A minibinder against PirA

The surface covered by this binder was mostly loop: a patch of the bacterial protein PirA where isoleucines, prolines and aromatic rings lay among exposed backbone groups. All the structures and binding outcomes here were computed predictions, with nothing measured in an assay.

The target: MSNNIKHETDYSHDWTVEPNGGVTEVDSKHTPIIPEVGRSVDIENTGRGELTIQYQWGAPFMAGGWKVAKSHVVQRDETYHLQRPDNAFYHQRIVVINNGASRGFCTIYYH

The starting binder, 93 residues long: GLEYEELSPAERQRIMEALFEAMIPVQARLLKTREGLSRAQQYRRGIREQSKVLVAAARRYGVSFDALYELLREMTYSERDARNLIAMARRLQ

This is the structural model for those sequences.
């Protein structure tokens, strides 16, 4: 229970990710004046197909859209730690992408 | 300088991307050197340092500060932050 006191301040959220290139934004941060680092997450793939988790930076007004800072393919039943990027980002987000044919499911643990 | 309505969509895009790229190293420096500063001190410093980028952009692209305000809003700066940035840029020019 002692490490659970630390986990009592952490949270998680269950997400679905639509198939065939669906994208679910699971976190975002926009801190242009007082820059702050993003957060790290753990992703648990609770579905049957692979998912791709990415840390992205950029914004809708950027040509080419969002740029990928980090990317990892999360296998079925894998839990993976996505470490926040070291640099401050103006617009940053975490997305989960499903290039498979079936709806994806994952749990994100926020740190 | 040129007003927002006098800029083509392509010119607006180019300036916004240049501003975004110029702000990245400023933000990195502000983050790395924030130790010992209160939130209020960090805000004022963030406004001052980013406003220098806006002064340079106004000169380089020949655009008015009113145009830069509109571009900042398209870049998703809040109304308050965009106003504070432009007010500081006018002081620094």
């Amino acid at each position: 229970m002692s490490n659970n006191i630390k986990h009592e301040t952490d949270y998680s959220h269950d997400w679905t990710v639509e198939p065939n290139g669906g994208v679910t934004e699971v976190d975002s941060k926009h801190t242009p004046i007082i820059p702050e680092v993003g957060r790290s997450v753990d992703i648990e793939n609770t579905g049957r197909g692979e998912l791709t988790i990415q840390y992205q930076w950029g914004a809708p007004f950027m040509a080419g859209g969002w740029k990928v800072a980090k990317s990892h393919v999360v296998q079925r039943d894998e839990t993976y730690h996505l470490q926040r990027p070291d640099n401050a980002f103006y617009h940053q987000r975490i997305v989960v992408i499903n290039n498979g044919a079936s709806r994806g499911f994952c749990t994100i643990y926020y740190h | 300088g040129l007003e927002y309505e006098e800029l083509s969509p392509a010119e607006r895009q180019r300036i916004m991307e240049a501003l975004f790229e110029a702000m990245i190293p400023v933000q990195a420096r502000l983050l790395k050197t924030r130790e010992g500063l209160s939130r209020a001190q960090q805000y004022r410093r963030g406004i001052r340092e980013q406003s220098k980028v806006l002064v340079a952009a106004a000169r380089r692209y020949g655009v008015s500060f009113d145009a830069l305000y509109e571009l900042l809003r398209e870049m998703t700066y809040s109304e308050r932050d965009a106003r504070n940035l432009i007010a500081m840029a006018r002081r620094l020019q």

At the outset, the binder's first helix lay across target W57, F61, M62 and Y90 and reached P35. Its second and fourth helices gathered around target I33.

1. Following R34L, Y77M and D81L, the binder was predicted to bind less tightly than the starting design. Its loop residue Y77 had covered target P32, I33 and Y90, whereas methionine kept only Y90. Binder L34 settled against target P35 and L81 stayed on I33, perhaps too little to offset the missing ring. The starting design remained the current lead.

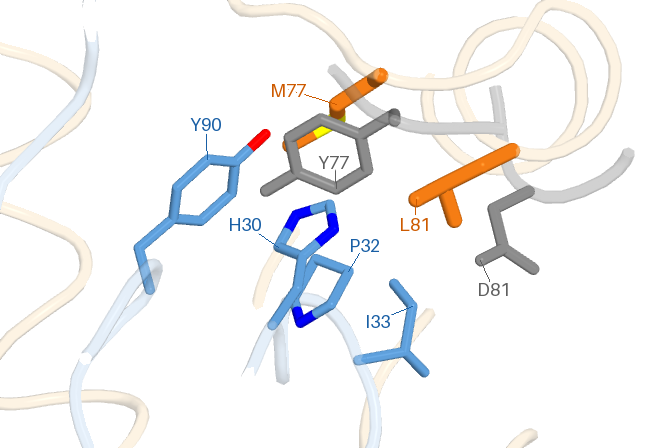
Y77M and D81L near target P32, I33 and Y90, with old side chains gray, new ones orange and target residues blue. These views use one predicted model apiece and draw its polar contacts as dashes; a bond that most other predictions lack is treated as absent in the text.

2. When F20H, D81F and L85K were modeled, the complex was destabilized. In the first helix, H20 kept most of the phenylalanine's partners but lost target W57. In the fourth, F81 and K85 both met target I33 while binder Y77 lost it, possibly through crowding. The substitutions were dropped.

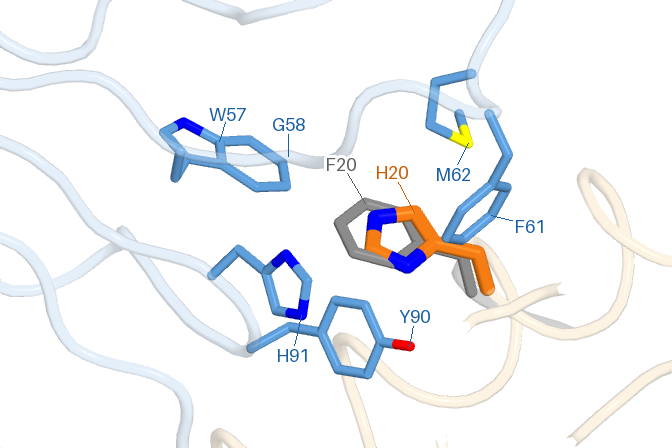
F20H among target W57, F61, M62 and Y90.

3. For L31T, Q50D and D81L, the prediction was greatly weakened binding, and the current lead stayed. Binder L31 had rested on target P35 and V37, and Q50 had hydrogen-bonded to the backbone of P32. Shorter side chains might have reached neither site, but the variant could not be placed reliably.

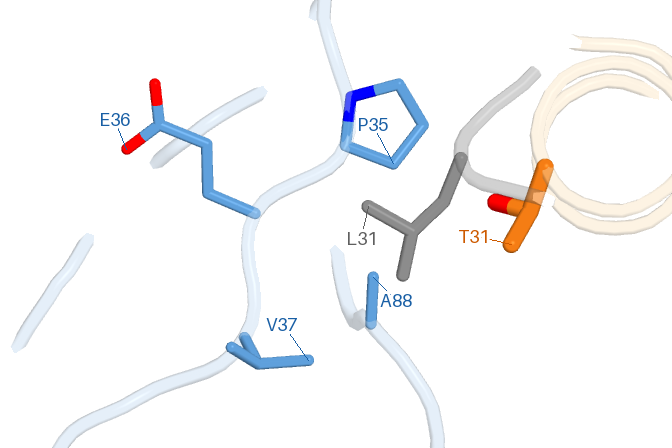
L31T beside target P35 and V37.

4. Let's talk about G1Q, F20Q and K32P. Together they helped predicted binding greatly. Binder positions 1 and 32 had no lasting target contact before or after. Q20 gave up target W57, G58 and Y90, kept F61 and M62, and added A59. The binder shifted, bringing its E21 onto target M62, its T76 against H30 and its Q27 into a backbone hydrogen bond with Y90. Removing the ring may have allowed this seating, although the proline could also have mattered. All three were carried forward.

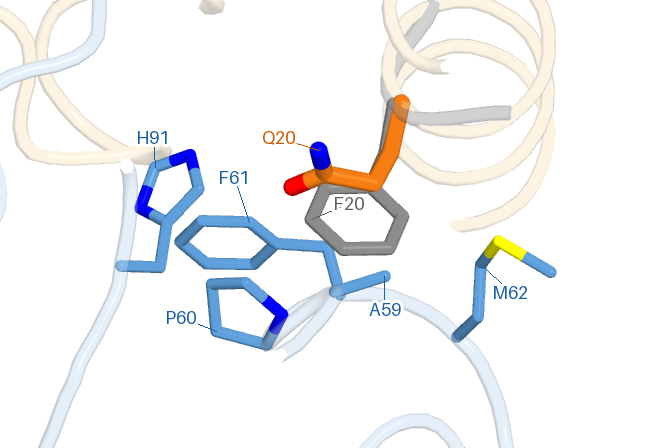
F20Q near target A59, F61 and M62, with the old binder laid onto the new pose.

5. Carrying E6D, E17S and T76H, the binder was predicted to bind worse than the current lead. Its S17 gained a hydrogen bond to the backbone of target F61, and H76 touched F61 as well as H30. Position 6 made no steady contact either way. These added contacts did not explain the decline, and the set was discarded.

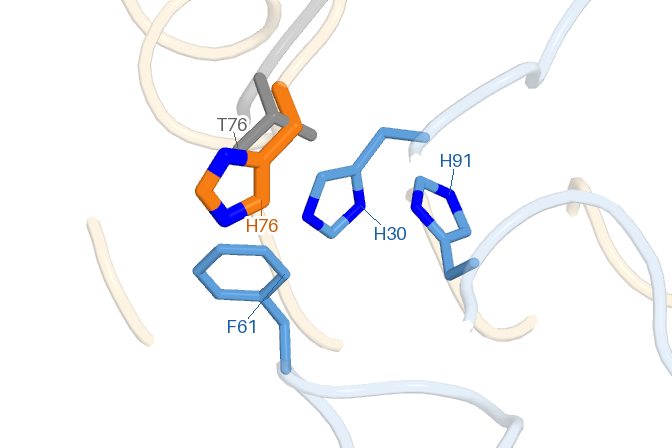
T76H beside target H30 and F61.

6. Following Q20H, Q27L and R39E, predicted binding was far weaker, so the current lead held. Binder H20 added target Y90, but L27 traded hydrogen bonds with P32 and Y90 for nonpolar packing. In the second helix, R39E removed the salt bridge to target E36 and put a like charge nearby. The polar losses plausibly outweighed the new packing.

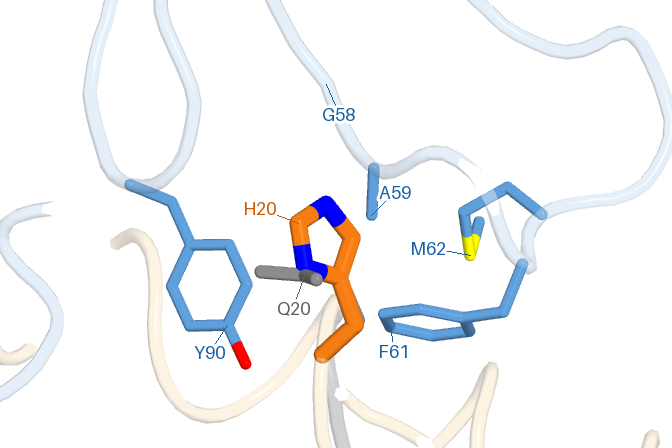
Q20H near target F61, M62 and Y90, with the old binder laid onto the new pose.

7. When E17S, E74K and T76H were modeled, the complex was stabilized. Binder E17 had only grazed target F61 and M62; the smaller serine hydrogen-bonded to the F61 backbone, as did binder Q20. H76 spanned target H30 and F61. Round 5 had made these same gains with E6D in place of E74K, yet position 74 merely brushed F61 with either side chain. The difference may have involved charge or a cost of E6D, but the contacts left it open. This variant became the current lead.

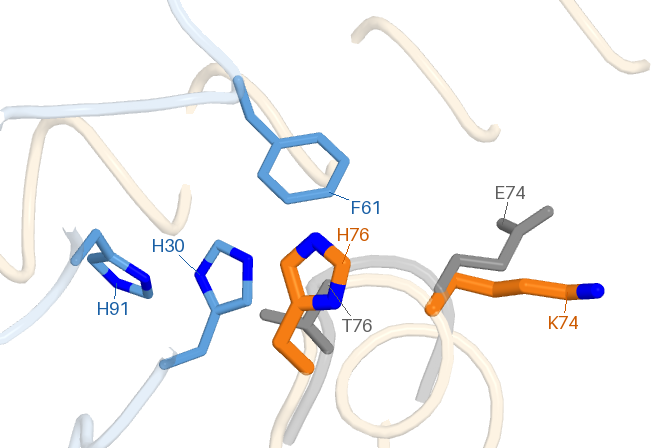
T76H and E74K near target H30, F61 and H91.

8. For Q27S, L30F and Y77T, the computed verdict was much weaker binding, and they were dropped. No dependable pose emerged. Serine was probably too short to reproduce binder Q27's bond to the target P32 backbone, and threonine too small to cover P32 and I33 as Y77 had.

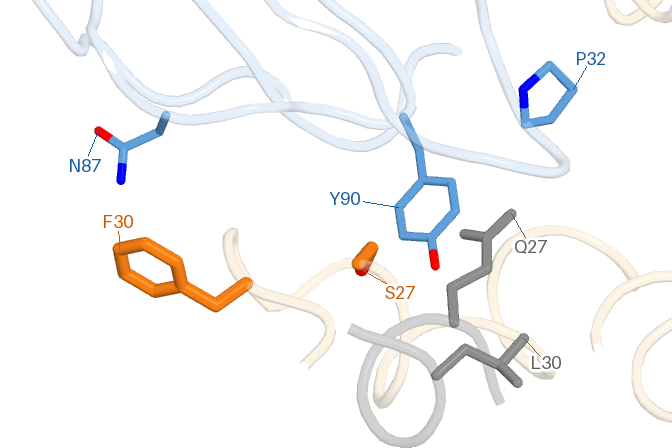
Q27S and L30F near target P32 and Y90, with the variant laid onto the earlier pose.

9. Let's turn to Q42S, Y77V and L85W. They hurt predicted binding badly. Binder S42 and V77 only skimmed target I34 and P32, respectively, where their larger predecessors had packed. W85 reached both P32 and I33, but bulk on the fourth helix apparently could not compensate. The current lead stood.

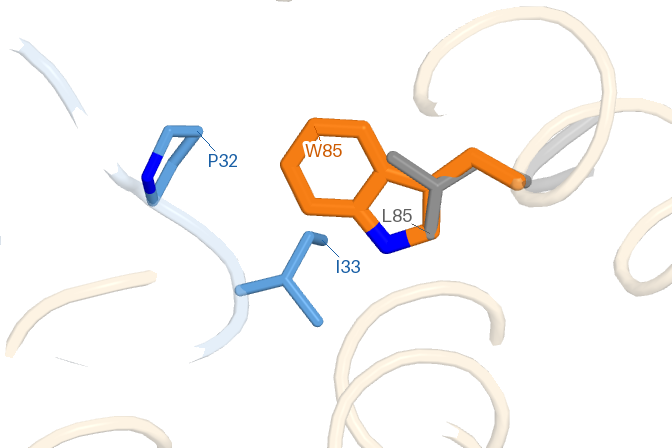
L85W beside target P32 and I33.

10. Carrying S17A, R39Y and Y77Q, the binder was expected to bind far worse, and it was set aside. It lacked the hydroxyl suited to the target F61 backbone, the charge that had paired with E36, and the ring that had covered P32 and I33. Any of these losses could have mattered, and the new pose was too uncertain to interpret.

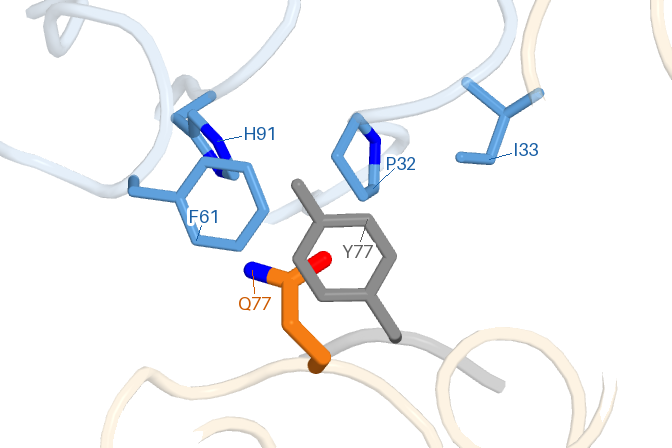
Y77Q near target P32 and I33.

11. Following L31M, Q50E and D81L, predicted affinity fell sharply, with no trustworthy pose, and the current lead remained. Binder L31 had lain against target P35 and Y90, and D81 against I33. Glutamate at 50 preserved glutamine's length but could not donate a hydrogen bond, which may have cost the link to the target P32 backbone.

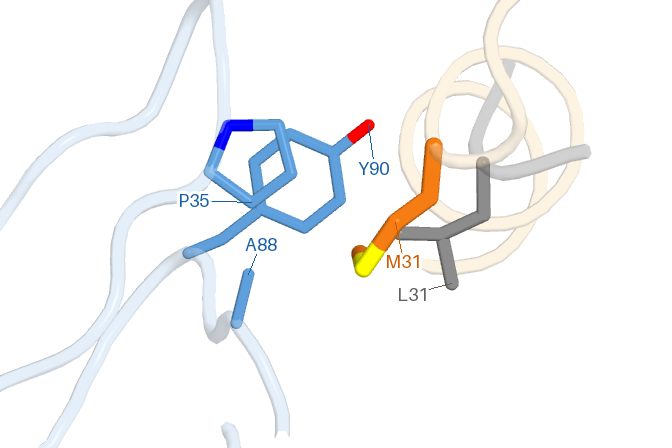
L31M near target P35 and Y90, with the variant laid onto the earlier pose.

12. When Q27I, L30V and R39L were modeled, the complex was strongly destabilized. Binder I27 touched target F61 and Y90 without glutamine's hydrogen bonds, V30 made no steady contact, and L39 lost the salt bridge to E36. As in round 6, positions 27 and 39 changed together, so their costs could not be separated. Nothing was kept.

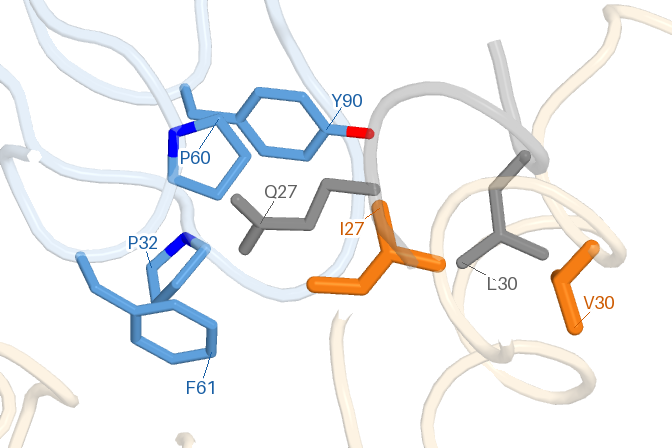
Q27I and L30V near target P32, F61 and Y90.

13. For S17W, R39F and K74I, the prediction was again far weaker binding. Binder W17 spread over target G58, A59, M62, G65 and K67, and I74 packed against F61. But the pose moved, both hydrogen bonds to the F61 backbone disappeared, and F39 kept target I34 without pairing with E36. Tryptophan may have been too bulky for the earlier seating. The current lead stayed.

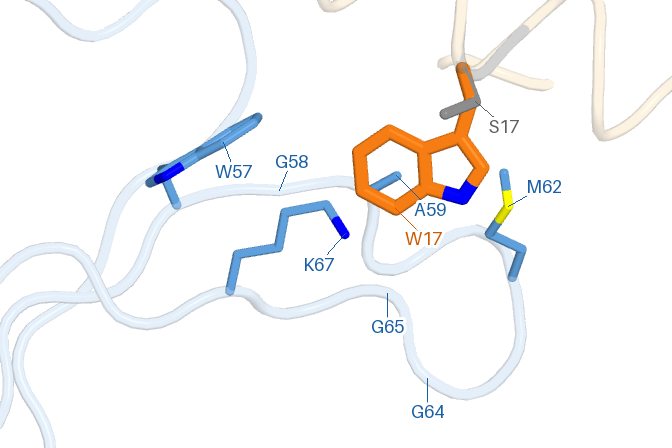
S17W near target G58, M62 and K67, with the old binder laid onto the new pose.

14. Let's consider I24T, L31R and H76G. They cost a great deal of predicted affinity and were rejected. Binder T24 lost target M62, R31 exchanged Y90 for F89, and G76 lost F61 and scarcely reached H30. Binder Q20's backbone bond to F61 went too, suggesting that the smaller side chains had loosened the hold on that loop.

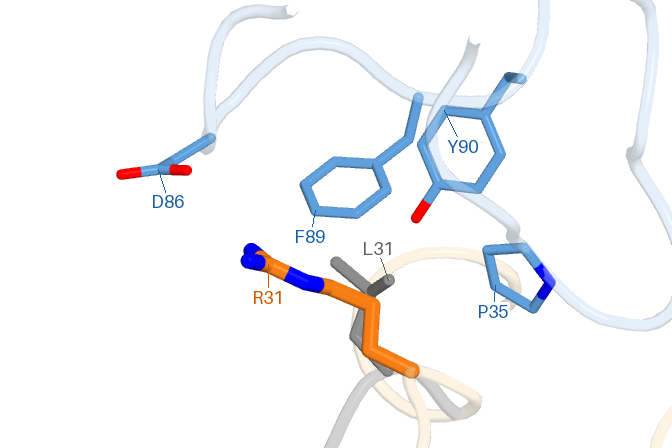
L31R near target P35, F89 and Y90, with the old binder laid onto the new pose.

15. Carrying Q27R, H76F and D81L, the binder was predicted to bind far worse than the current lead, which was retained. Its placement was unresolved. Arginine may have fitted poorly where Q27 had met target P32 and Y90, and phenylalanine lacked histidine's polarity beside H30. Every variant with D81L had fared worse, though that substitution was never tried alone.

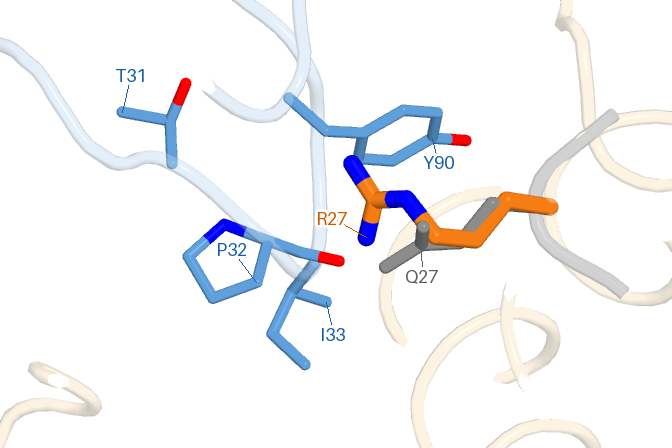
Q27R near target P32 and Y90, with the variant laid onto the earlier pose.

16. Following S17D, H76N and Y77N, modeled binding was much looser. In a shifted pose, binder D17 hydrogen-bonded to the target A63 backbone and N77 to Y90. Those bonds apparently could not replace the two to F61, or the packing of two rings against H30, F61, P32 and I33. The substitutions were left behind.

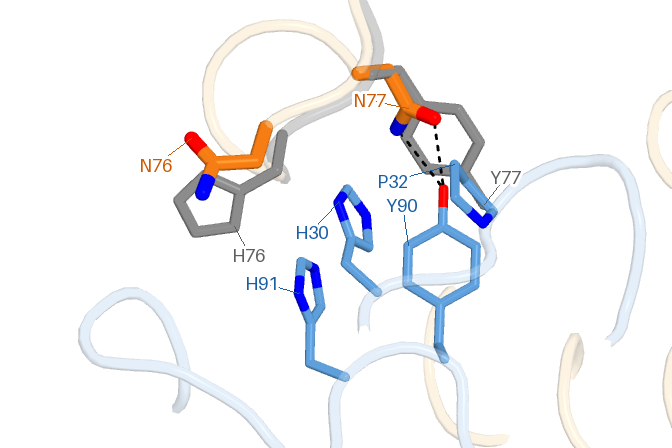
H76N and Y77N near target H30, P32 and Y90, with the old binder laid onto the new pose.

The best design came from round 7 and carried G1Q, E17S, F20Q, K32P, E74K and T76H. It was predicted to bind far better than the start, with a confidently modeled interface.

Its sequence: QLEYEELSPAERQRIMSALQEAMIPVQARLLPTREGLSRAQQYRRGIREQSKVLVAAARRYGVSFDALYELLRKMHYSERDARNLIAMARRLQ

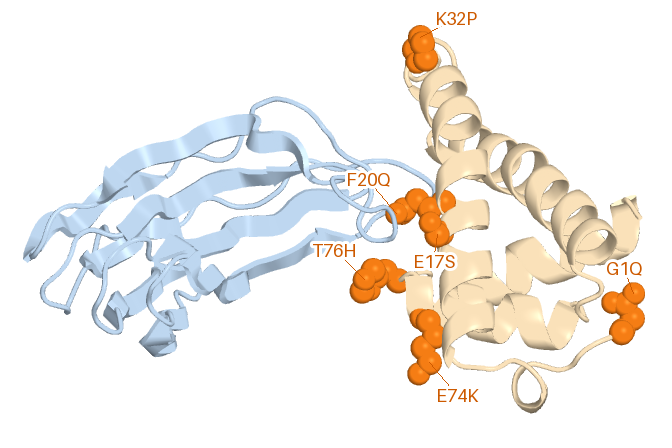
The final complex, with the target pale blue, the binder pale orange and side chains that differ from the start as orange spheres.

So what did PirA want from a binder? At target F61 and M62, the predictions favored a small hydrogen-bonding residue at binder 17 and glutamine at 20, supported by packing from M16, E21, I24 and M75, with H76 bridging to target H30. Along target P32 to P35, they favored an aromatic ring at binder 77, hydrophobic cover from L31, Y43, I47 and L85, and glutamines at 27 and 50 to bond with the backbone. Arginine at binder 39 supplied the partner for target E36.

Because substitutions came in groups, these preferences remained inferences. The predictions disfavored sets that removed the ring at 77, replaced either of those two glutamines, took the positive charge from 39 or put bulk at 17, even when they added hydrophobic contact.